Scientist: The target is a NIL domain-containing protein from Sphingomonas: MTVRFHVAGVASPDLPLRVLNLLAVRSIAVDEARVERDGDTYRIGVAVSGLEEGVAELLLAKMGALVLVESASLG

The starting design is a nanobody: QLQLVESGGGLVQAGGSMRLSCAASGFPSVSAMGWHRQAPGKQRELVAKIIEGEIYLDDSVKGRFTISRDNTKNTVYLQMNSLKVEDTAVYYCAAGRNDRRRYQLYWGQGTQVTVSS

Computed backbone of the complex, before any changes:
Amino acid sequence: MTVRFHVAGVASPDLPLRVLNLLAVRSIAVDEARVERDGDTYRIGVAVSGLEEGVAELLLAKMGALVLVESASLG
Amino acid sequence: QLQLVESGGGLVQAGGSMRLSCAASGFPSVSAMGWHRQAPGKQRELVAKIIEGEIYLDDSVKGRFTISRDNTKNTVYLQMNSLKVEDTAVYYCAAGRNDRRRYQLYWGQGTQVTVSS
Repeated sequence: MTVRFHVAGVASPDLPLRVLNLLAVRSIAVDEARVERDGDTYRIGVAVSGLEEGVAELLLAKMGALVLVESASLG
Repeated sequence: QLQLVESGGGLVQAGGSMRLSCAASGFPSVSAMGWHRQAPGKQRELVAKIIEGEIYLDDSVKGRFTISRDNTKNTVYLQMNSLKVEDTAVYYCAAGRNDRRRYQLYWGQGTQVTVSS
């Protein structure tokens, strides 16, 4: 089962790195990562296979705690 | 239900100062609070945000605006100094809330800040 994270936030180079680092420090392999700029906003998509729902919800909460993030959701 | 109540807006001369406040009520603890603004004919933009002591300030207000938060009252403040006509906008308080599948901002009604030359 593939989980997709959708994150929007300030278009700073640091934002995609901080989002991906949340997965990397937990040794979670990423199937796909996409970064798209819309003016002053980055929109980031991350797809992960085999992620349990509870872990996905924890990661979403961690993404929302990043100061550059304005919104995040699970797809 | 989350309610955000802004206060402190109004008319001020360029070079002046103004302090905005916003109280979040009716909720469990709110992790992030901040301020956005919308000038006539422009999109709403993030001005300042505070979460767990980490602060973001837009480059256009660095050195002039300060954000702070009273966590015991879930209240955020924006101290605006050296105001410019370009700071004229409706300022919206925002608070971040997590649920299991979504992190999103909730908004106040907005308060008008008008800077005259």

How does it sit?

Colleague: Structures and binding effects here are all computed, not measured. Numbering is sequential along each chain, without an antibody scheme. In the binder's CDR3 loop, R101 and Y103 form backbone hydrogen bonds with L74 and A72 of a target strand, while R100 rests against E57 on a target helix. CDR2 gathers around target loop residue V67.

Scientist: The first mutant has I to V at position 51, D to T at 99 and R to L at 102. I51 touches target A65 and V67; the others graze target L60, and R102 also A72 and S73. Improvement or regression?

Colleague: A predicted improvement, so it becomes the working design. The contacts stay the same and don't explain the gain.

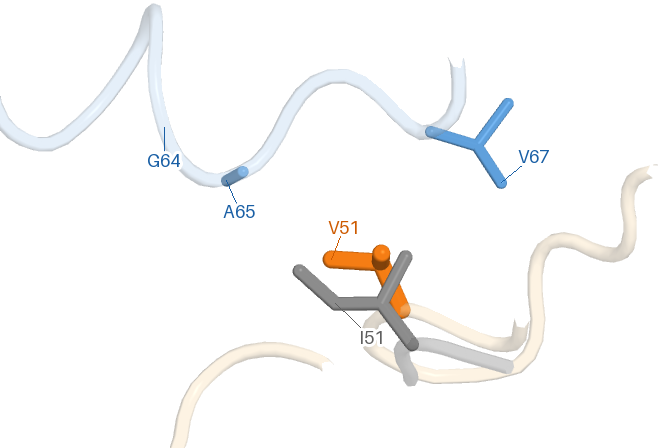
I to V at position 51, with the old side chain gray, the new one orange, and target G64, A65 and V67 blue. The close-ups each come from a single predicted structure, whose polar contacts are dashed; some don't hold up in repeat predictions, and the text doesn't count them.

Scientist: Next come S to L at position 31, E to Y at 54 and L to E at 105. S31 has no lasting contact, E54 touches target V67 and salt-bridges R18, and L105 lies against target E70. Briefly, how does binding change?

Colleague: Predicted binding rises, and all three carry forward. L31 reaches target G64, Y54 loses both contacts, and E105 pairs backbones with target E70 despite their like charges. Binder Q43 and R44 now meet target D40. The broader footprint may outweigh the lost CDR2 contacts.

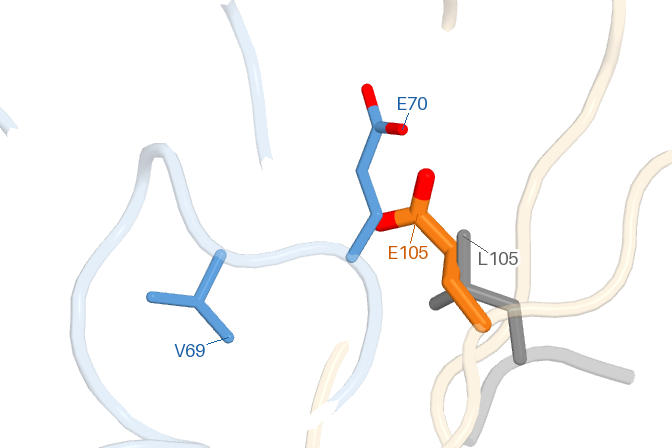
L to E at position 105, beside target V69 and E70.

Scientist: Take K to L at position 49, L to I at 102 and E to N at 105. K49 hydrogen-bonds the target backbone at V67 and V69, L102 skims the target strand, and E105 pairs with target E70. True or false: this binds less well?

Colleague: True, far less well in the prediction, with no reliable pose. Leucine cannot donate lysine's side-chain hydrogen bonds, which may contribute.

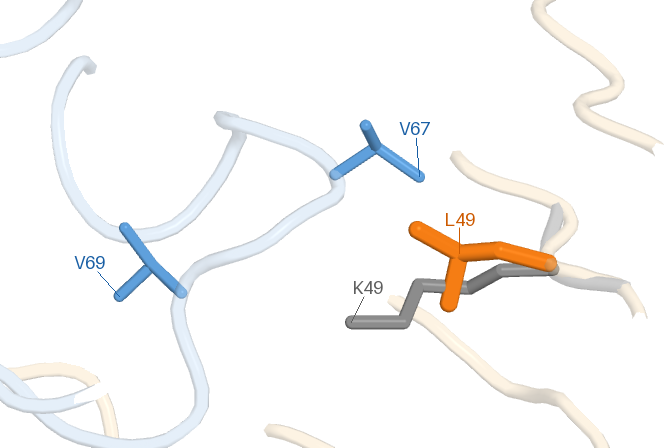
K to L at position 49, overlaid on the earlier pose near target V67 and V69.

Scientist: Consider P to T at position 28, A to S at 32 and Y to F at 103. Only Y103 has steady contacts, with target G64 and V69 through A72. Is this likely harmful?

Colleague: No, it is predicted to help, and becomes the working design. F103 keeps those contacts, while T28 and S32 make none. Dropping the hydroxyl may suit the nonpolar surface around target G64 and V69, but the CDR1 mutations could matter too.

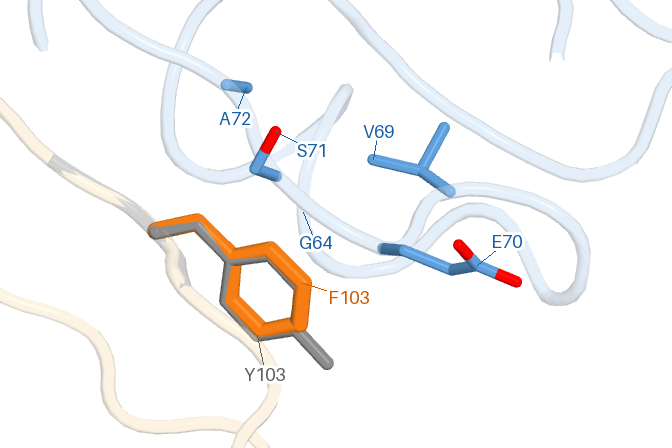
Y to F at position 103, with target G64 and V69 through A72.

Scientist: Now Y to V at position 56, L to H at 102 and F to V at 103. Y56 touches target V67, L102 skims the strand, and F103 spans target helix and strand. Better or worse?

Colleague: The prediction is far worse, so the working design stands. No dependable pose emerges. Valine may be too short to replace either ring.

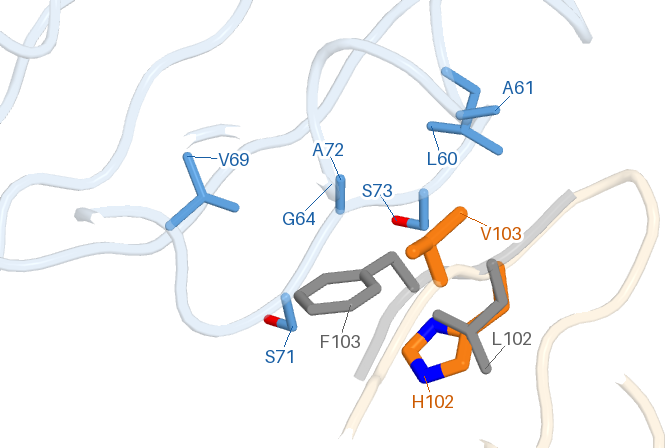
F to V at position 103 and L to H at 102, near target G64, V69 and S73.

Scientist: What do T to I at position 99, L to F at 102 and E to S at 105 do to binding? T99 and L102 brush target L60, and E105 pairs with target E70.

Colleague: They sharply erode predicted binding. F102 meets target S73 and S105 keeps the backbone pairing, but I99 has no steady contact and binder R44 loses its hydrogen bond to target T41. These shifts hardly explain so large a drop.

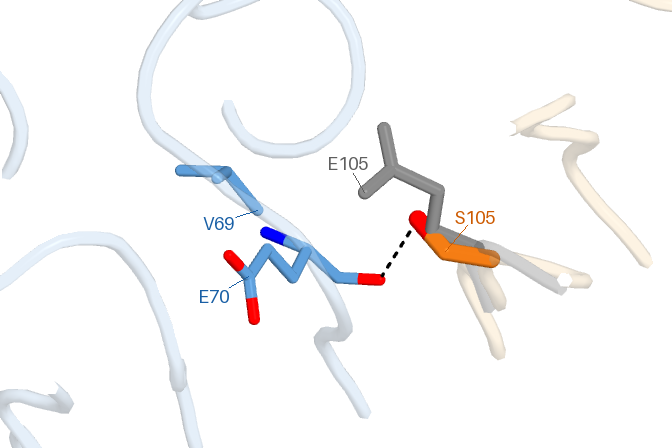
E to S at position 105, beside target V69 and E70.

Scientist: Try V to W at position 51, Y to D at 54 and Y to V at 56. V51 touches target A65, and in the working design both tyrosines touch target V67. True or false: binding suffers?

Colleague: True, the computed loss is large. W51 still meets A65, but D54 lets go, V56 only grazes V67, and binder L31 leaves the helix. Target V67 probably benefits from aromatic cover.

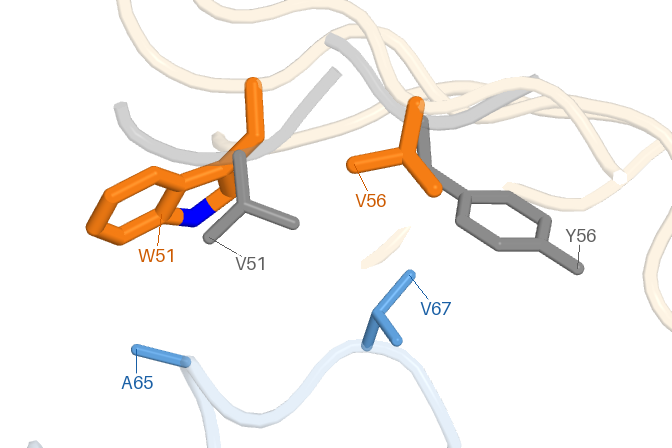
V to W at position 51 and Y to V at 56, with target A65 and V67.

Scientist: Are T to N at position 99, R to K at 101 and F to S at 103 likely to hurt? T99 brushes target L60, R101 holds target L74, and F103 covers target G64 and V69.

Colleague: Yes, severe harm is predicted, and the pose is uncertain. Small, polar serine probably leaves the ring's space unfilled, though its effect isn't isolated.

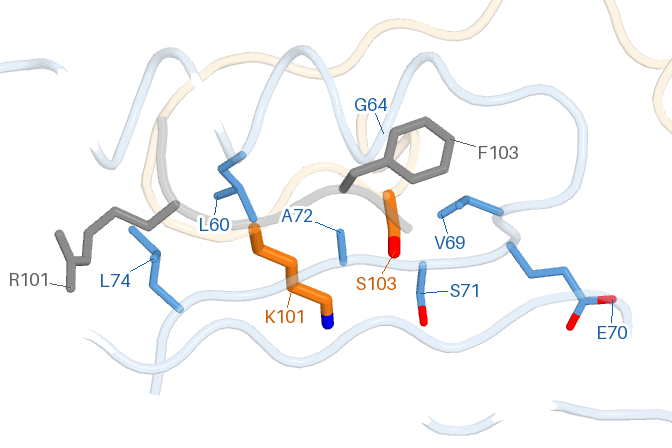
F to S at position 103 and R to K at 101, near target G64, V69 and L74.

Scientist: Next, L to T at position 31, R to N at 100 and Q to Y at 104. L31 touches target G64 and A65, R100 salt-bridges target E57, and Q104 grazes target E70 and S71. Improvement or regression?

Colleague: A large predicted regression, without a trustworthy pose. Losing both leucine's bulk and arginine's charge could loosen the hold on the helix.

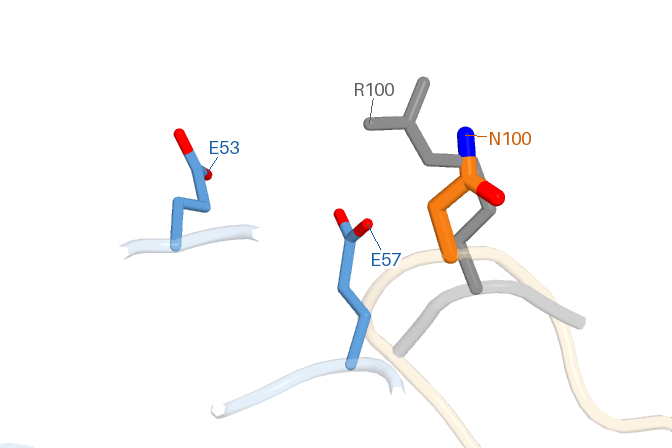
R to N at position 100, near target E53 and E57.

Scientist: Sum up the effect of L to Y at position 31, Y to R at 54 and F to E at 103. L31 and F103 share target G64, while Y54 touches target V67.

Colleague: Modelled binding falls steeply, and the binder has no clear placement. Putting charges against largely nonpolar surface is plausibly costly, since they must give up surrounding water.

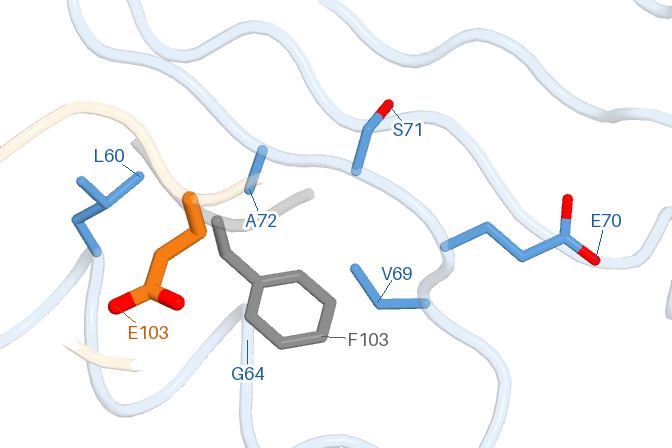
F to E at position 103, overlaid on the earlier pose near target G64, V69 and E70.

Scientist: This mutant has E to D at position 52, F to Y at 103 and E to L at 105. E52 grazes target A65, F103 spans helix and strand, and E105 pairs with target E70. True or false: it falls behind the working design?

Colleague: True, it is expected to bind less well. All three keep their contacts and the like-charge pairing disappears, but binder R44 loses its hydrogen bond to target T41 and its salt bridge with target E70. Those losses may outweigh any relief from repulsion.

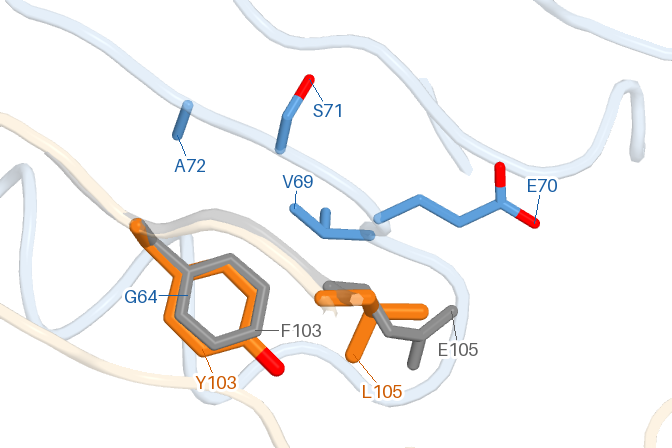
F to Y at position 103 and E to L at 105, with target G64 and V69 through A72.

Scientist: Combine L to E at position 31 with F to Y at 103 and E to L at 105. L31 lies on target G64 and A65, while the other two hold the strand. Is harm likely?

Colleague: Yes, the predicted damage is heavy. Y103 holds its place, but E31 leaves the helix, L105 lacks the backbone bond, and binder Q43 and R44 lose contacts. A carboxylate seems a poor partner for glycine and alanine.

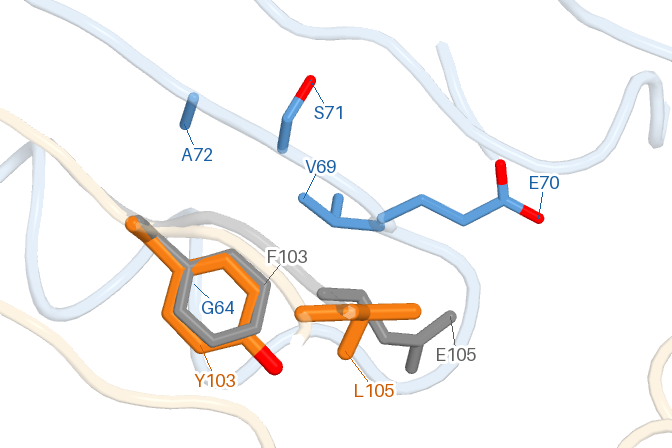
F to Y at position 103 and E to L at 105, near target G64, V69 and E70.

Scientist: Now N to F at position 98, L to Y at 102 and F to H at 103. N98 brushes target A61, L102 skims the strand, and F103 covers target G64 and V69 through A72. A step forward or back?

Colleague: A long step back in modelled binding. F98 settles against target L60 and A61, and Y102 against S73, but H103 loses target V69 and E70. Added contacts nearby apparently don't make up for a smaller, more polar ring.

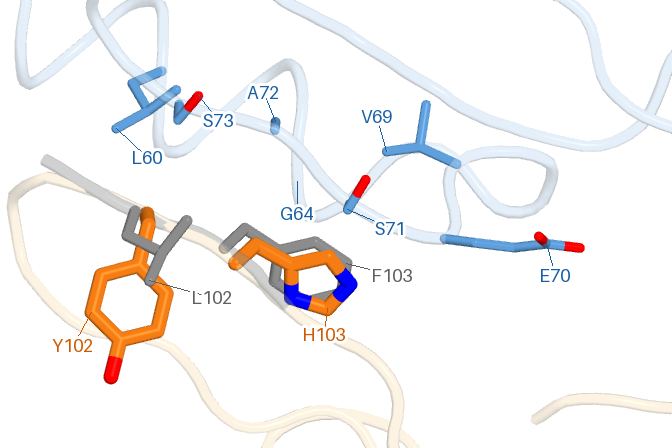
F to H at position 103 and L to Y at 102, near target V69, E70 and S73.

Scientist: How does binding respond to Y to F at position 54, L to G at 102 and F to Y at 103? Y54 touches target V67, L102 grazes target L60, A72 and S73, and F103 spans helix and strand.

Colleague: It drops sharply in the prediction. Positions 102 and 103 keep their contacts, but F54 releases V67, binder L31 leaves the helix, and R100 no longer rests against target E57. Glycine may make CDR3 too flexible.

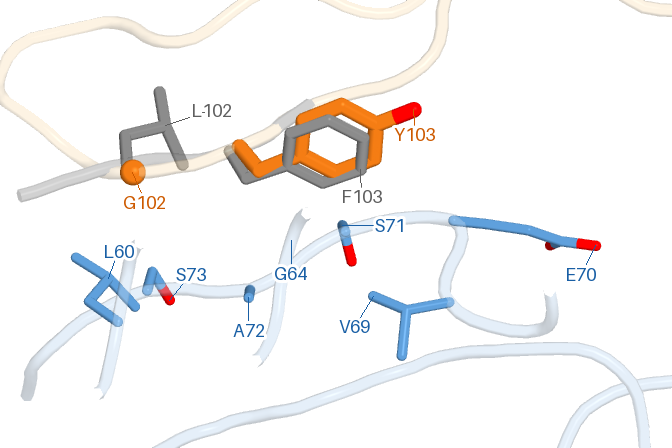
F to Y at position 103 and L to G at 102, near target L60, G64 and V69 through S73.

Scientist: Take K to Y at position 49, V to F at 51 and R to Y at 101. The old residues meet target V67, A65 and L74, respectively. True or false: binding weakens?

Colleague: True, greatly, by prediction, and no pose is convincing. The rings may crowd the target loop, and the lysine that bonds to its backbone is gone again.

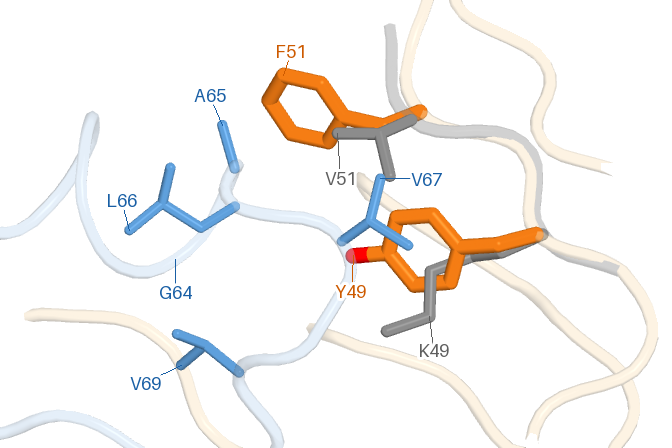
K to Y at position 49 and V to F at 51, overlaid on the earlier pose near target A65, V67 and V69.

Scientist: Would T to V at position 99, R to Y at 100 and F to H at 103 be harmful? T99 brushes target L60, R100 salt-bridges target E57, and F103 covers target G64 and V69.

Colleague: Yes, computed binding is much poorer, and the placement is doubtful. Tyrosine cannot form that salt bridge, and histidine may again be an inadequate substitute for phenylalanine.

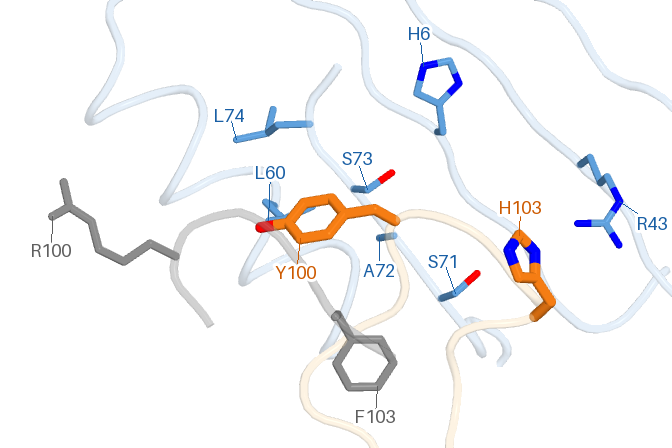
R to Y at position 100 and F to H at 103, overlaid on the earlier pose near target L60 and S71 through L74.

Scientist: Consider N to L at position 98, F to Y at 103 and E to L at 105. N98 just reaches target A61, while the others pair with target A72 and E70. Improvement or regression?

Colleague: Neither; it is predicted to perform about on par, so the working design stays. L98 lies against target L60 and A61, and both backbone pairings persist. The new nonpolar contact may offset binder R44 again losing target T41 and E70.

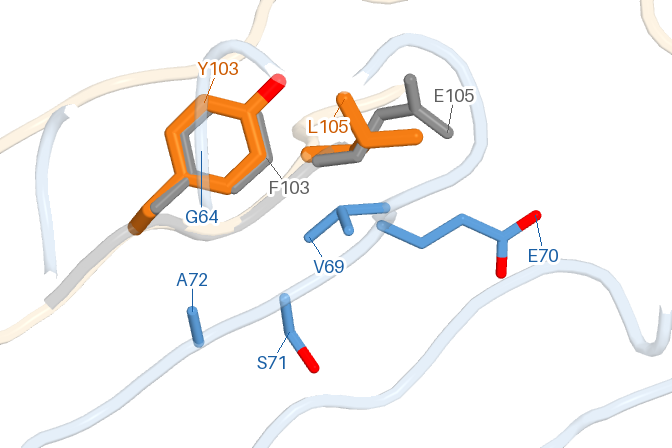
F to Y at position 103 and E to L at 105, beside target G64, E70 and A72.

Scientist: What is the effect of S to A at position 32, F to Y at 103 and E to L at 105? S32 has no lasting contact, and the others hold the target strand.

Colleague: Predicted binding declines. Binder A32 makes no steady contact either, and the strand contacts survive. Binder N98 gains target A61, while R44 loses target T41. The contacts offer no clear explanation.

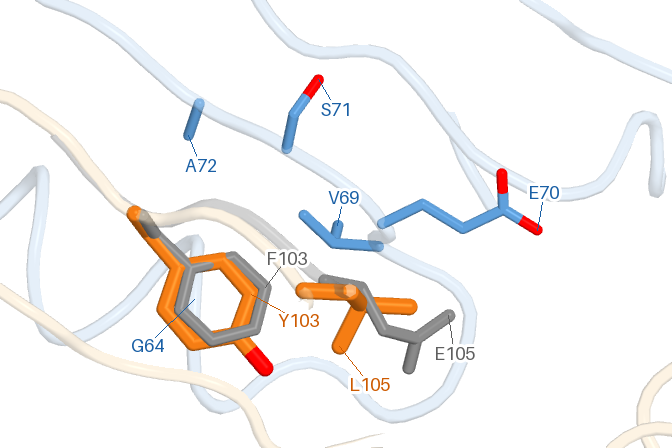
F to Y at position 103 and E to L at 105, alongside target G64 and V69 through A72.

Scientist: Try S to F at position 29, F to Y at 103 and E to D at 105. S29 has no steady partner, while F103 and E105 pair with target A72 and E70. True or false: this binds less well?

Colleague: True, much less well in the model. F29 finds no partner, and Y103 and D105 keep their contacts, including the like-charge approach to E70. Only the bond from binder R44 to target T41 goes, leaving the size of the loss unexplained.

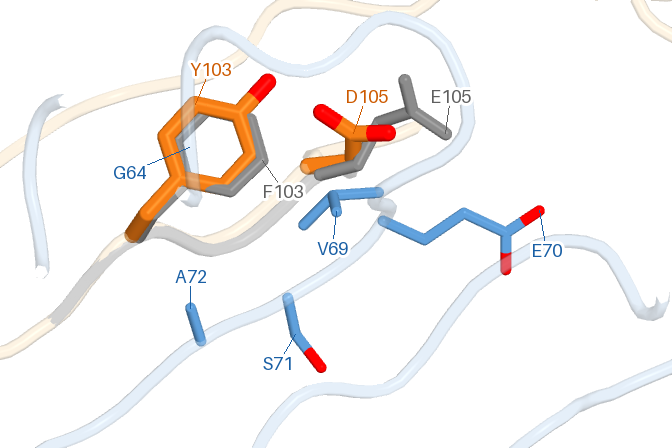
F to Y at position 103 and E to D at 105, with target G64 and V69 through A72.

Scientist: Which design comes out best?

Colleague: The fourth mutant, predicted to bind far better than the start. It carries T28, L31, S32, V51, Y54, T99, L102, F103 and E105: QLQLVESGGGLVQAGGSMRLSCAASGFTSVLSMGWHRQAPGKQRELVAKIVEGYIYLDDSVKGRFTISRDNTKNTVYLQMNSLKVEDTAVYYCAAGRNTRRLFQEYWGQGTQVTVSS

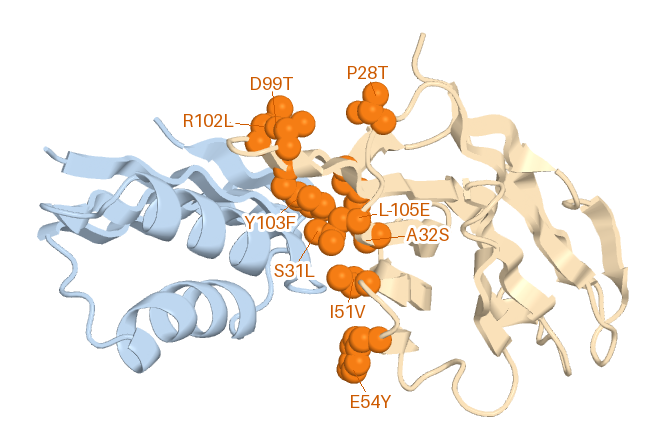
The whole final complex, with the target pale blue, the binder pale orange, and side chains that differ from the start as orange spheres.

Scientist: So what does this target want from a binder?

Colleague: The predictions favor a CDR3 that pairs backbones with the target, through binder positions 101, 103 and 105 against target L74, A72 and E70. At 103 they favor a large aromatic ring over target G64 and V69, with phenylalanine in the best design and tyrosine workable. Along the helix, they favor leucine at 31 against target G64 and A65, and arginine at 100 opposite target E57. Around target A65 and V67, they favor lysine at 49 as a hydrogen-bond donor, a compact nonpolar residue at 51, and tyrosines at 54 and 56. Binder Q43 and R44 add polar contacts with target D40, T41 and E70.

Since the mutations come in groups, each preference is an inference. The predictions argue against small or strongly polar residues at 103, charge at 31, bulky rings at 51, glycine at 102, and replacing K49 or R100. They also caution against removing E105 merely because it sits near another acid: no mutant that replaces it is predicted to bind better.